Engineer: The target is a SnoaL-like domain protein from Myxococcales: MSDTRKHDTDLNDLIRRGKALEGFEQYYADDVVMMENDQIFEGKQVNRERELEFFSNVEQVHEFRIGASAVEGDTSFCEQFIDVTFKDGNRMTMDEIAVRTWKDGKVVKERFVYKGL

The starting design is a 71-residue minibinder: PMFFVPVNLTDEEVKERLEDFEETMKDLEEKLKAAEEAGDEDLEKKVKEFLTSMKLYIVIFAKAVKNYKNQ

Here is the predicted structure of the unmutated complex.
């Protein structure tokens, strides 16, 4: 098993066990770039705060699930299923792929890809 | 997003995760103290950020699990 596949598997297992923050701290580079839609967010602390802000606005989690994954070279792909209701009552259901670029055992870039309507 | 919170957990799994949080918090507090004593300002800042984030994350986790069990 390649080092990238081993690390990505461990990261996904940490997320499944409710240890996503620990996985983020262990596996994400200080200068990680995360991308969603047309926006780019640079830096580990910036992205940590954005992730925590997102979930601080969630009232009800109906499902968070990590699905199938694959690795090609230093790029990993993972299906993610999200179904939440926010504190303002809005419900969001998202079926997406997390695409991670690995370098030296760390995620240096992550892009979330989901189907458009 | 990647900070997923699994909500379909048994009471025992929730207990285990909360114990893991406490262990991690203790370890981070020891690392913070060591960084402060060594004068390592970069490490001190990083450990403080992680520690602060862990405190918020555990609140989010506990609330999400509680709300799921009450629906």
């Amino acid at each position: 098993m390649s080092d990238t596949r081993k690390h990505d598997t461990d990261l996904n297992d940490l997320i499944r066990r409710g240890k996503a923050l620990e996985g983020f701290e262990q596996y994400y580079a200080d200068d990680v770039v995360m991308m969603e839609n047309d926006q780019i967010f640079e830096g580990k602390q910036v992205n940590r705060e954005r992730e925590l802000e997102f979930f601080s606005n969630v009232e009800q989690v109906h499902e968070f699930r990590i699905g199938a994954s694959a690795v090609e070279g230093d790029t990993s792909f993972c299906e993610q299923f999200i179904d939440v209701t926010f504190k303002d009552g809005n419900r969001m259901t998202m079926d997406e792929i997390a695409v991670r670029t690995w370098k030296d055992g760390k995620v240096v870039k992550e892009r979330f890809v989901y189907k458009g309507l | 997003p990647m900070f997923f919170v699994p909500v379909n957990l048994t009471d025992e799994e929730v207990k285990e995760r909360l114990e893991d949080f406490e262990e991690t918090m203790k370890d981070l507090e020891e690392k913070l103290k060591a960084a402060e004593e060594a004068g390592d300002e970069d490490l001190e800042k990083k450990v403080k950020e992680f520690l602060t984030s862990m405190k918020l994350y555990i609140v989010i986790f506990a609330k999400a699990v509680k709300n799921y069990k009450n629906q």

Where do they meet?

Analyst: The binder's N-terminal loop lies in a hydrophobic pocket lined by target I15, F24, F55, F64 and I82. Its second helix runs across target L21, L52 and F55, while its first passes target G18, K19 and E22. All the structures and binding effects here are computed, reflecting how a prediction rates the interface, and none is measured.

Engineer: Call the best design so far the template, and compare each mutant with it. What does P6W do in the binder's N-terminal loop?

Analyst: It is expected to hurt badly. Proline rests against target G18, whereas the mutant cannot be placed reliably. Tryptophan may be too large here, or the loop may need proline's rigidity.

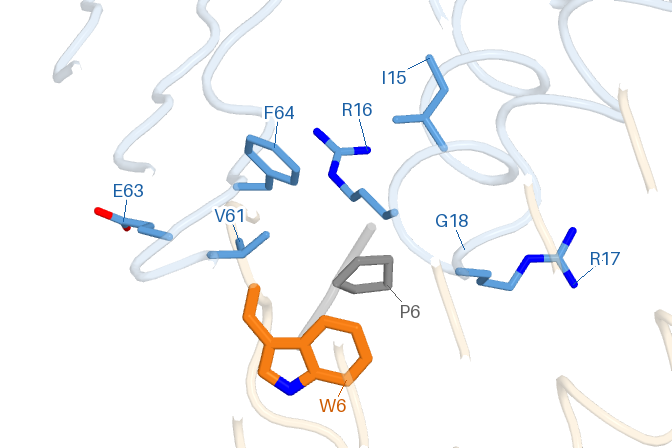
P6W overlaid on the template's pose, with the old side chain gray, the new one orange, and target residues including R16, G18 and F64 blue. Dashes in these pictures mark polar contacts in a single prediction; the text goes by what most predictions agree on, which may be fewer bonds.

Engineer: What about F3M+R17H+D20Q, spanning the loop and first helix?

Analyst: That is computed to be strongly unfavorable. In the template, binder F3 nestles among target L21, F24, L52 and F55, binder R17 forms a salt bridge with target E22, and binder D20 grazes target K19. No dependable pose emerges, and the blame cannot be divided.

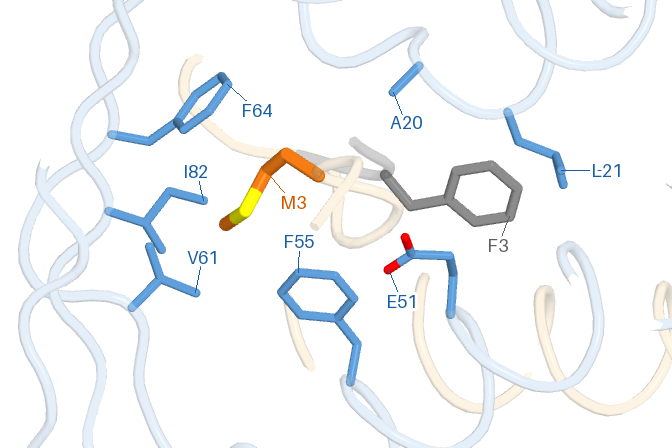
F3M near target L21, E51 and F55.

Engineer: And F3H alone?

Analyst: It is expected to hurt severely, leaving the binder's position uncertain. Histidine keeps a ring but brings polar nitrogens, which probably suit the greasy surface of target L21, F24 and L52 poorly.

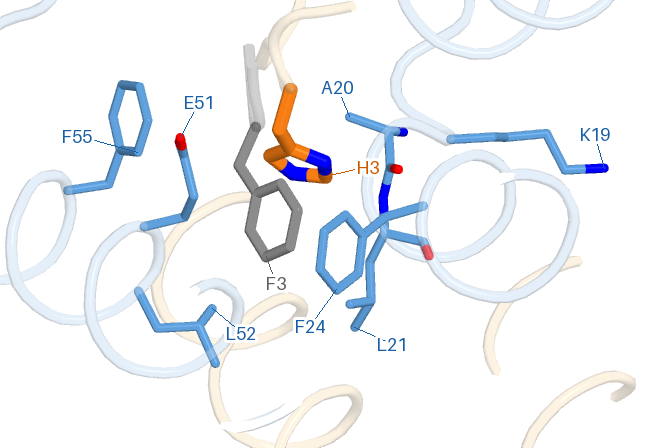
F3H overlaid on the template's pose, with target L21, F24 and L52.

Engineer: How does M2G fare, one residue earlier?

Analyst: The computed effect is very unfavorable. Binder M2 touches target I15, F24 and Y28, and its backbone hydrogen bonds to target E51. The mutant has no convincing placement. Besides removing the side chain, glycine frees the backbone, which may leave the loop too floppy.

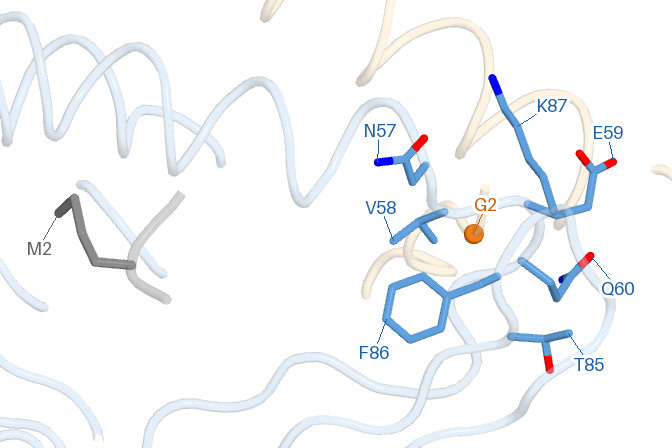
M2G overlaid on the template's pose, with target V58, E59 and K87.

Engineer: What happens with F4I in the same loop?

Analyst: It is expected to hurt greatly. Binder F4 fits among target I15, F64, I66 and I82, and with isoleucine the binder finds no clear seat. Both residues are hydrophobic, so shape may matter: isoleucine branches beside the backbone and has less reach.

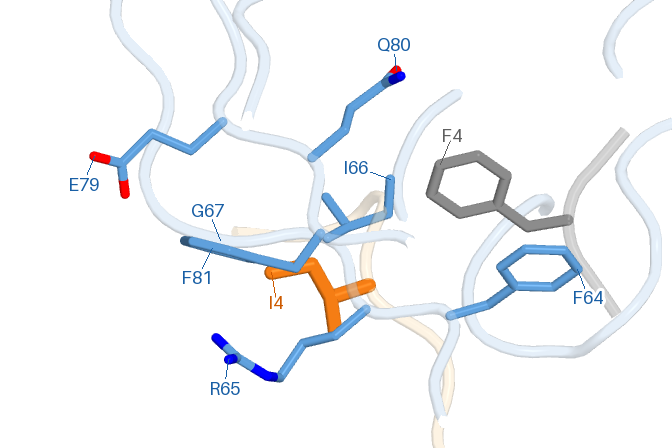
F4I overlaid on the template's pose, with target F64, I66 and Q80.

Engineer: And isoleucine further along, P6I?

Analyst: This is computed to be highly unfavorable. No trustworthy arrangement replaces proline's contact with target G18. Since two quite different hydrophobic residues fail here, proline's restraint on the backbone is a plausible explanation.

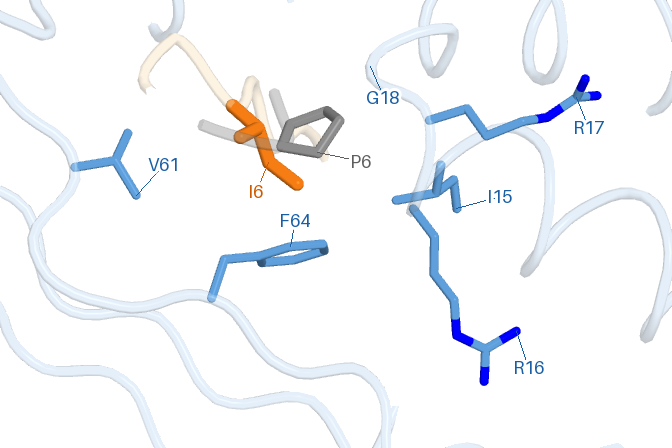
P6I beside target R16, G18 and F64.

Engineer: What does F4Y do?

Analyst: It is expected to hurt sharply, and the pose is unresolved. Tyrosine adds only a hydroxyl, but burying that group near target I15, F64 and I82 could be costly without a hydrogen-bond partner.

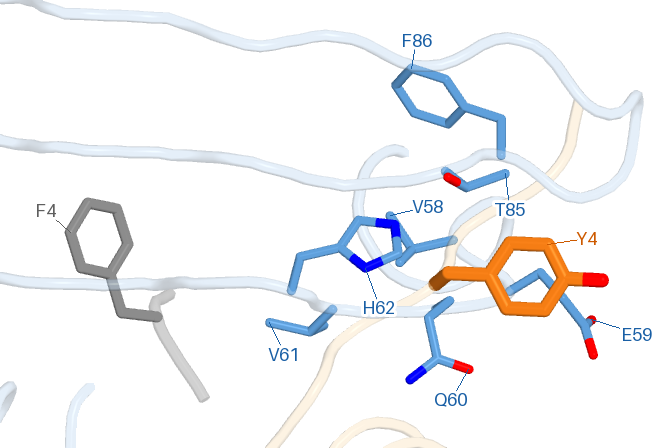
F4Y overlaid on the template's pose, with target Q60, V61 and H62.

Engineer: How about F4E+E49N+M54K, which also involves the second helix?

Analyst: The combination is computed to be very unfavorable. In the template, binder F4 occupies the pocket, E49 meets target Q45, and M54 covers target L21 and E22. The mutant has no reliable pose. Placing charges against hydrophobic surfaces is a likely problem, though no change is isolated.

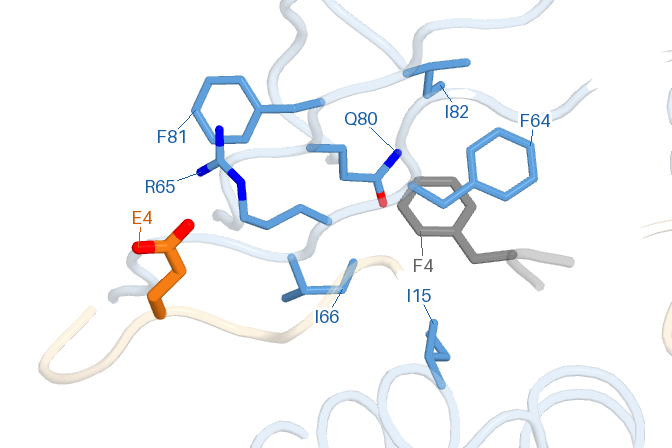
F4E overlaid on the template's pose, with target I15, F64 and I82.

Engineer: What of P1M+F50I+N67S, at the loop's tip and along the second helix?

Analyst: It is expected to hurt. Binder M1 adds contact with target F64 and a backbone hydrogen bond to E96. However, binder I50 keeps target E25 while losing L21 and E22, and S67 gives up asparagine's hydrogen bonds with target E59 and Q60. Binder F3 also loses its backbone bond to target E51. The losses apparently outweigh the gains.

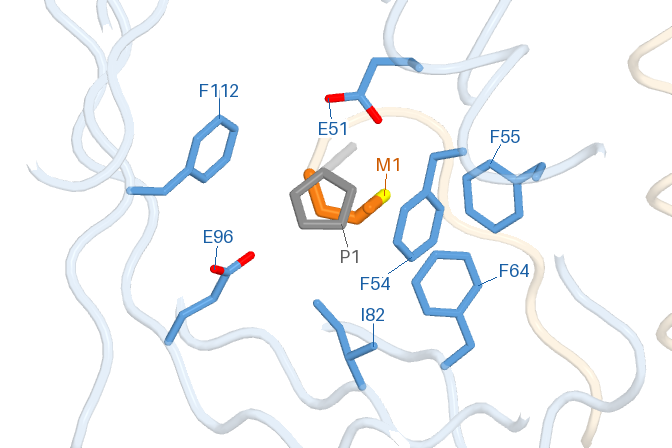
P1M among target F54, F55, F64 and E96.

Engineer: And F4Y+F50V+Y57D?

Analyst: Its computed effect is strongly unfavorable, with no settled pose. It removes the second helix's F50 and Y57 rings from target L21, along with Y57's hydrogen bond to the backbone of target G18. F4Y is already damaging alone, so the cost of the helix changes is unknown.

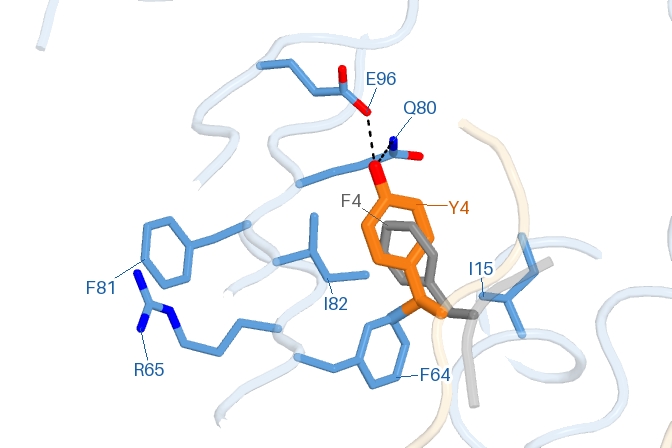
F4Y near target I15, F64 and I82.

Engineer: What does R17T do in the first helix?

Analyst: It is expected to help, and it enters the template. The binder's arginine bonds to the backbone of target G18 and pairs with E22, but sits near the positive K19. Threonine instead hydrogen bonds to the backbone of the target's own R17. Binder P6, F21 and F61 gain contacts with target R16, E22 and G18, respectively. A short, neutral residue may relieve repulsion and let its neighbours settle closer.

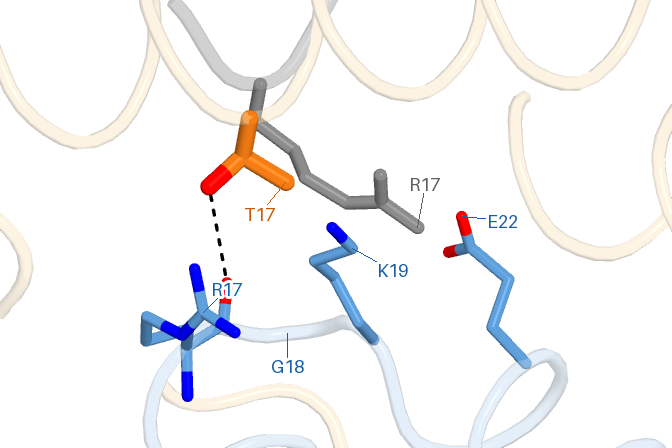
Binder R17T beside target R17, G18, K19 and E22.

Engineer: On that template, how does M2L+F50I+S53E fare?

Analyst: It is computed to be highly unfavorable, and no credible complex results. In the template, binder M2 reaches target F24 and Y28, F50 covers target L21, and S53 lies against target L21 and R48. Glutamate might crowd that spot, and F50I recurs in a losing mutant, but neither is tested alone.

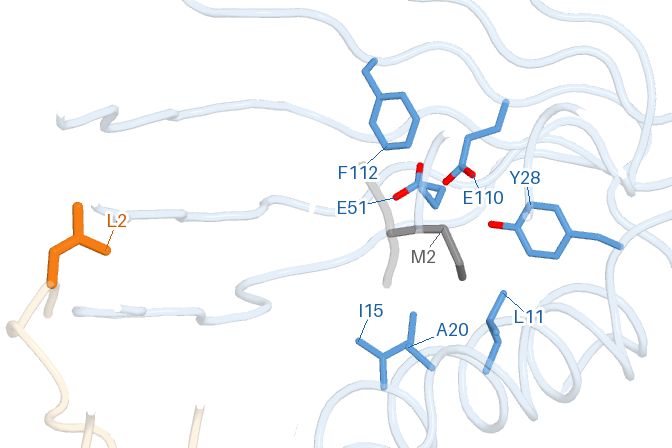
M2L overlaid on the template's pose, with target I15, Y28 and E51.

Engineer: What about reversing a charge on the binder's first helix, E22K?

Analyst: The expected effect is neutral, so the template stays. Neither side chain makes a lasting contact with the target, which probably explains the indifference.

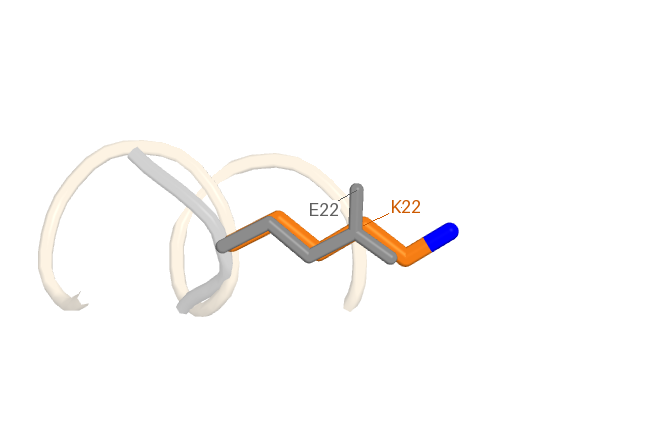
Binder E22K, with no target residue close enough to draw.

Engineer: And Y68F, near the end of the second helix?

Analyst: It is computed to make little difference and is not kept. Either ring only brushes target Q60, V61 and H62, so the hydroxyl seems dispensable.

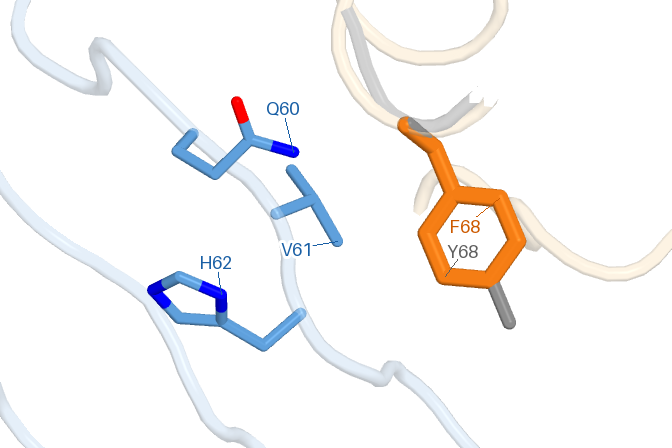
Y68F beside target Q60, V61 and H62.

Engineer: What comes of V5Y+Y57F+I60W?

Analyst: That set is expected to hurt badly, leaving no well-defined pose. Binder V5 skims target V61 and F64, Y57 bonds to the backbone of target G18, and I60 lies on target F55 and S56. The missing hydroxyl at 57, the added bulk at 5 and 60, or both could be responsible.

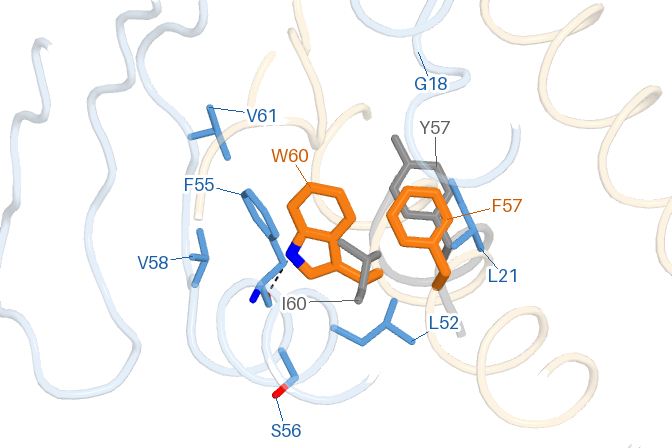
Y57F and I60W with target G18, L21, F55 and S56.

Engineer: How about T17F+F21N+E49L, across both helices?

Analyst: The result is computed to be very unfavorable. Binder F17 touches target G18 but lacks threonine's hydrogen bond, and N21 loses phenylalanine's contact with target E22. Binder L49 lies against target Q45 and R48 without glutamate's salt bridge to the latter. The new packing seems a poor trade for these combined losses.

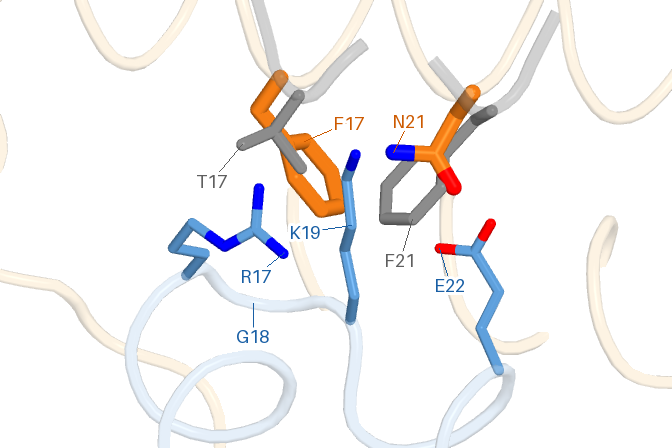
T17F and F21N near target R17, G18 and E22.

Engineer: What does M2A+F3L+F4M do in the loop?

Analyst: It is expected to help, and all three changes join the template. Binder A2 gives up methionine's packing but keeps the backbone bond to target E51. Binder L3 retains target L21, F24, E51 and L52, adding A20 while losing R48 and F55. Binder M4 holds target I15, F64, Q80 and I82 but leaves F55, which binder V5 now meets. Smaller or more flexible nonpolar residues may fit better together, though the contacts alone do not explain the gain.

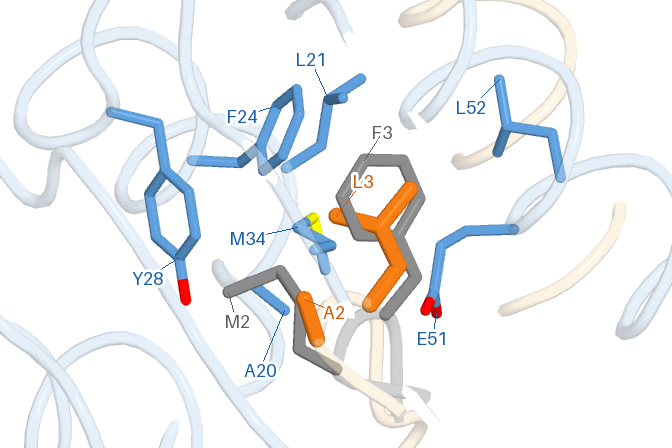
F3L and M2A among target L21, F24, Y28 and E51.

Engineer: And I60T in the second helix?

Analyst: It is computed to be unfavorable, so isoleucine stays. Threonine keeps target F55 but loses S56. The loop's contacts shift too: binder P1 and M4 gain target F54, but M4 leaves target I15 and L3 loses its backbone bond to target E51. A smaller, more polar residue probably covers this patch less well.

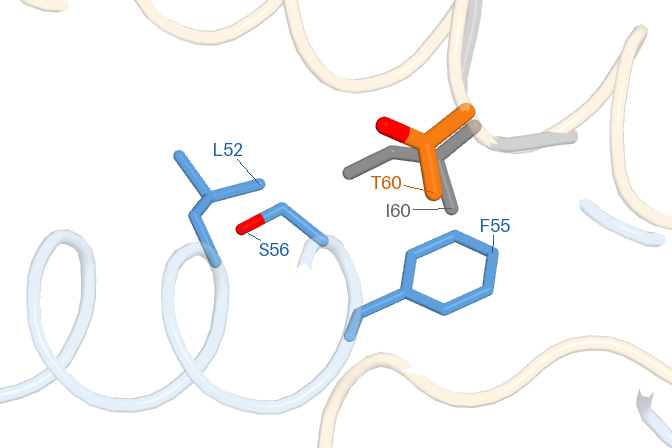
I60T against target L52, F55 and S56.

Engineer: What about S53A on the same helix?

Analyst: This is expected to help and is carried forward. Alanine touches target L21 and R48 just as serine does, so the benefit may come from no longer burying a hydroxyl. Elsewhere, binder P1 trades target I82 for M94, Y68 gains target H62, and L3 loses target A20.

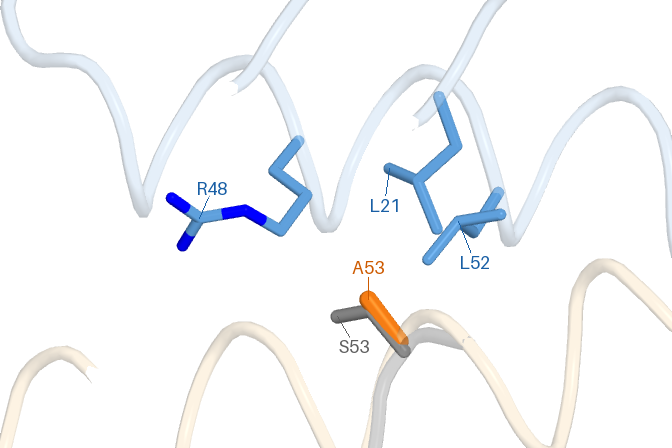
S53A beside target L21, R48 and L52.

Engineer: Which design comes out best overall?

Analyst: The one carrying M2A+F3L+F4M+R17T+S53A. Its binding is computed to be far more favorable than the starting design's, and its interface is predicted with confidence. Its sequence is: PALMVPVNLTDEEVKETLEDFEETMKDLEEKLKAAEEAGDEDLEKKVKEFLTAMKLYIVIFAKAVKNYKNQ

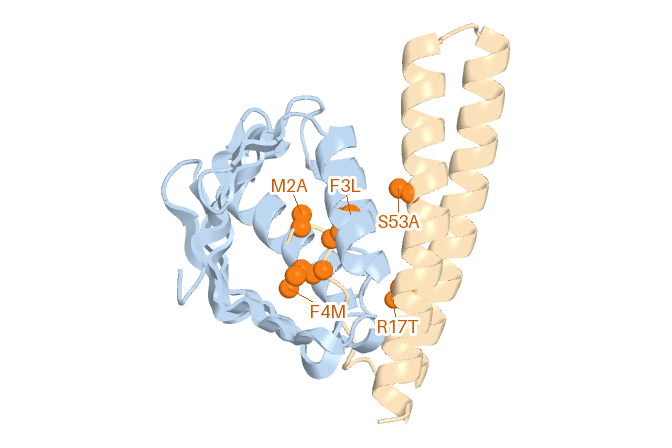
The final complex, with the target pale blue, the binder pale orange and side chains that differ from the start as orange spheres.

Engineer: So what does this target want from a binder?

Analyst: The predictions favor a nonpolar loop in the pocket, with backbone hydrogen bonds to target E51 and Q80. Binder A2, L3 and M4 work as a set, with leucine against target L21, F24 and L52 and methionine against I15, F64 and I82. Proline is preferred at binder position 6.

On the helices, they favor short, neutral threonine at 17 near the target's R17 to K19 stretch, alanine at 53 against target L21 and R48, and hydrophobic isoleucine at 60 over target F55. Binder F50, M54 and Y57 cover target L21, and binder E49 pairs with target R48. These look worth keeping, although they are only ever changed in combinations.

The predictions argue against glycine at 2, histidine at 3, isoleucine or tyrosine at 4, bulky replacements for P6 and threonine at 60. More tentatively, they also disfavor putting charges on the binder's hydrophobic face or trading its hydrogen bonds and salt bridges for bulk.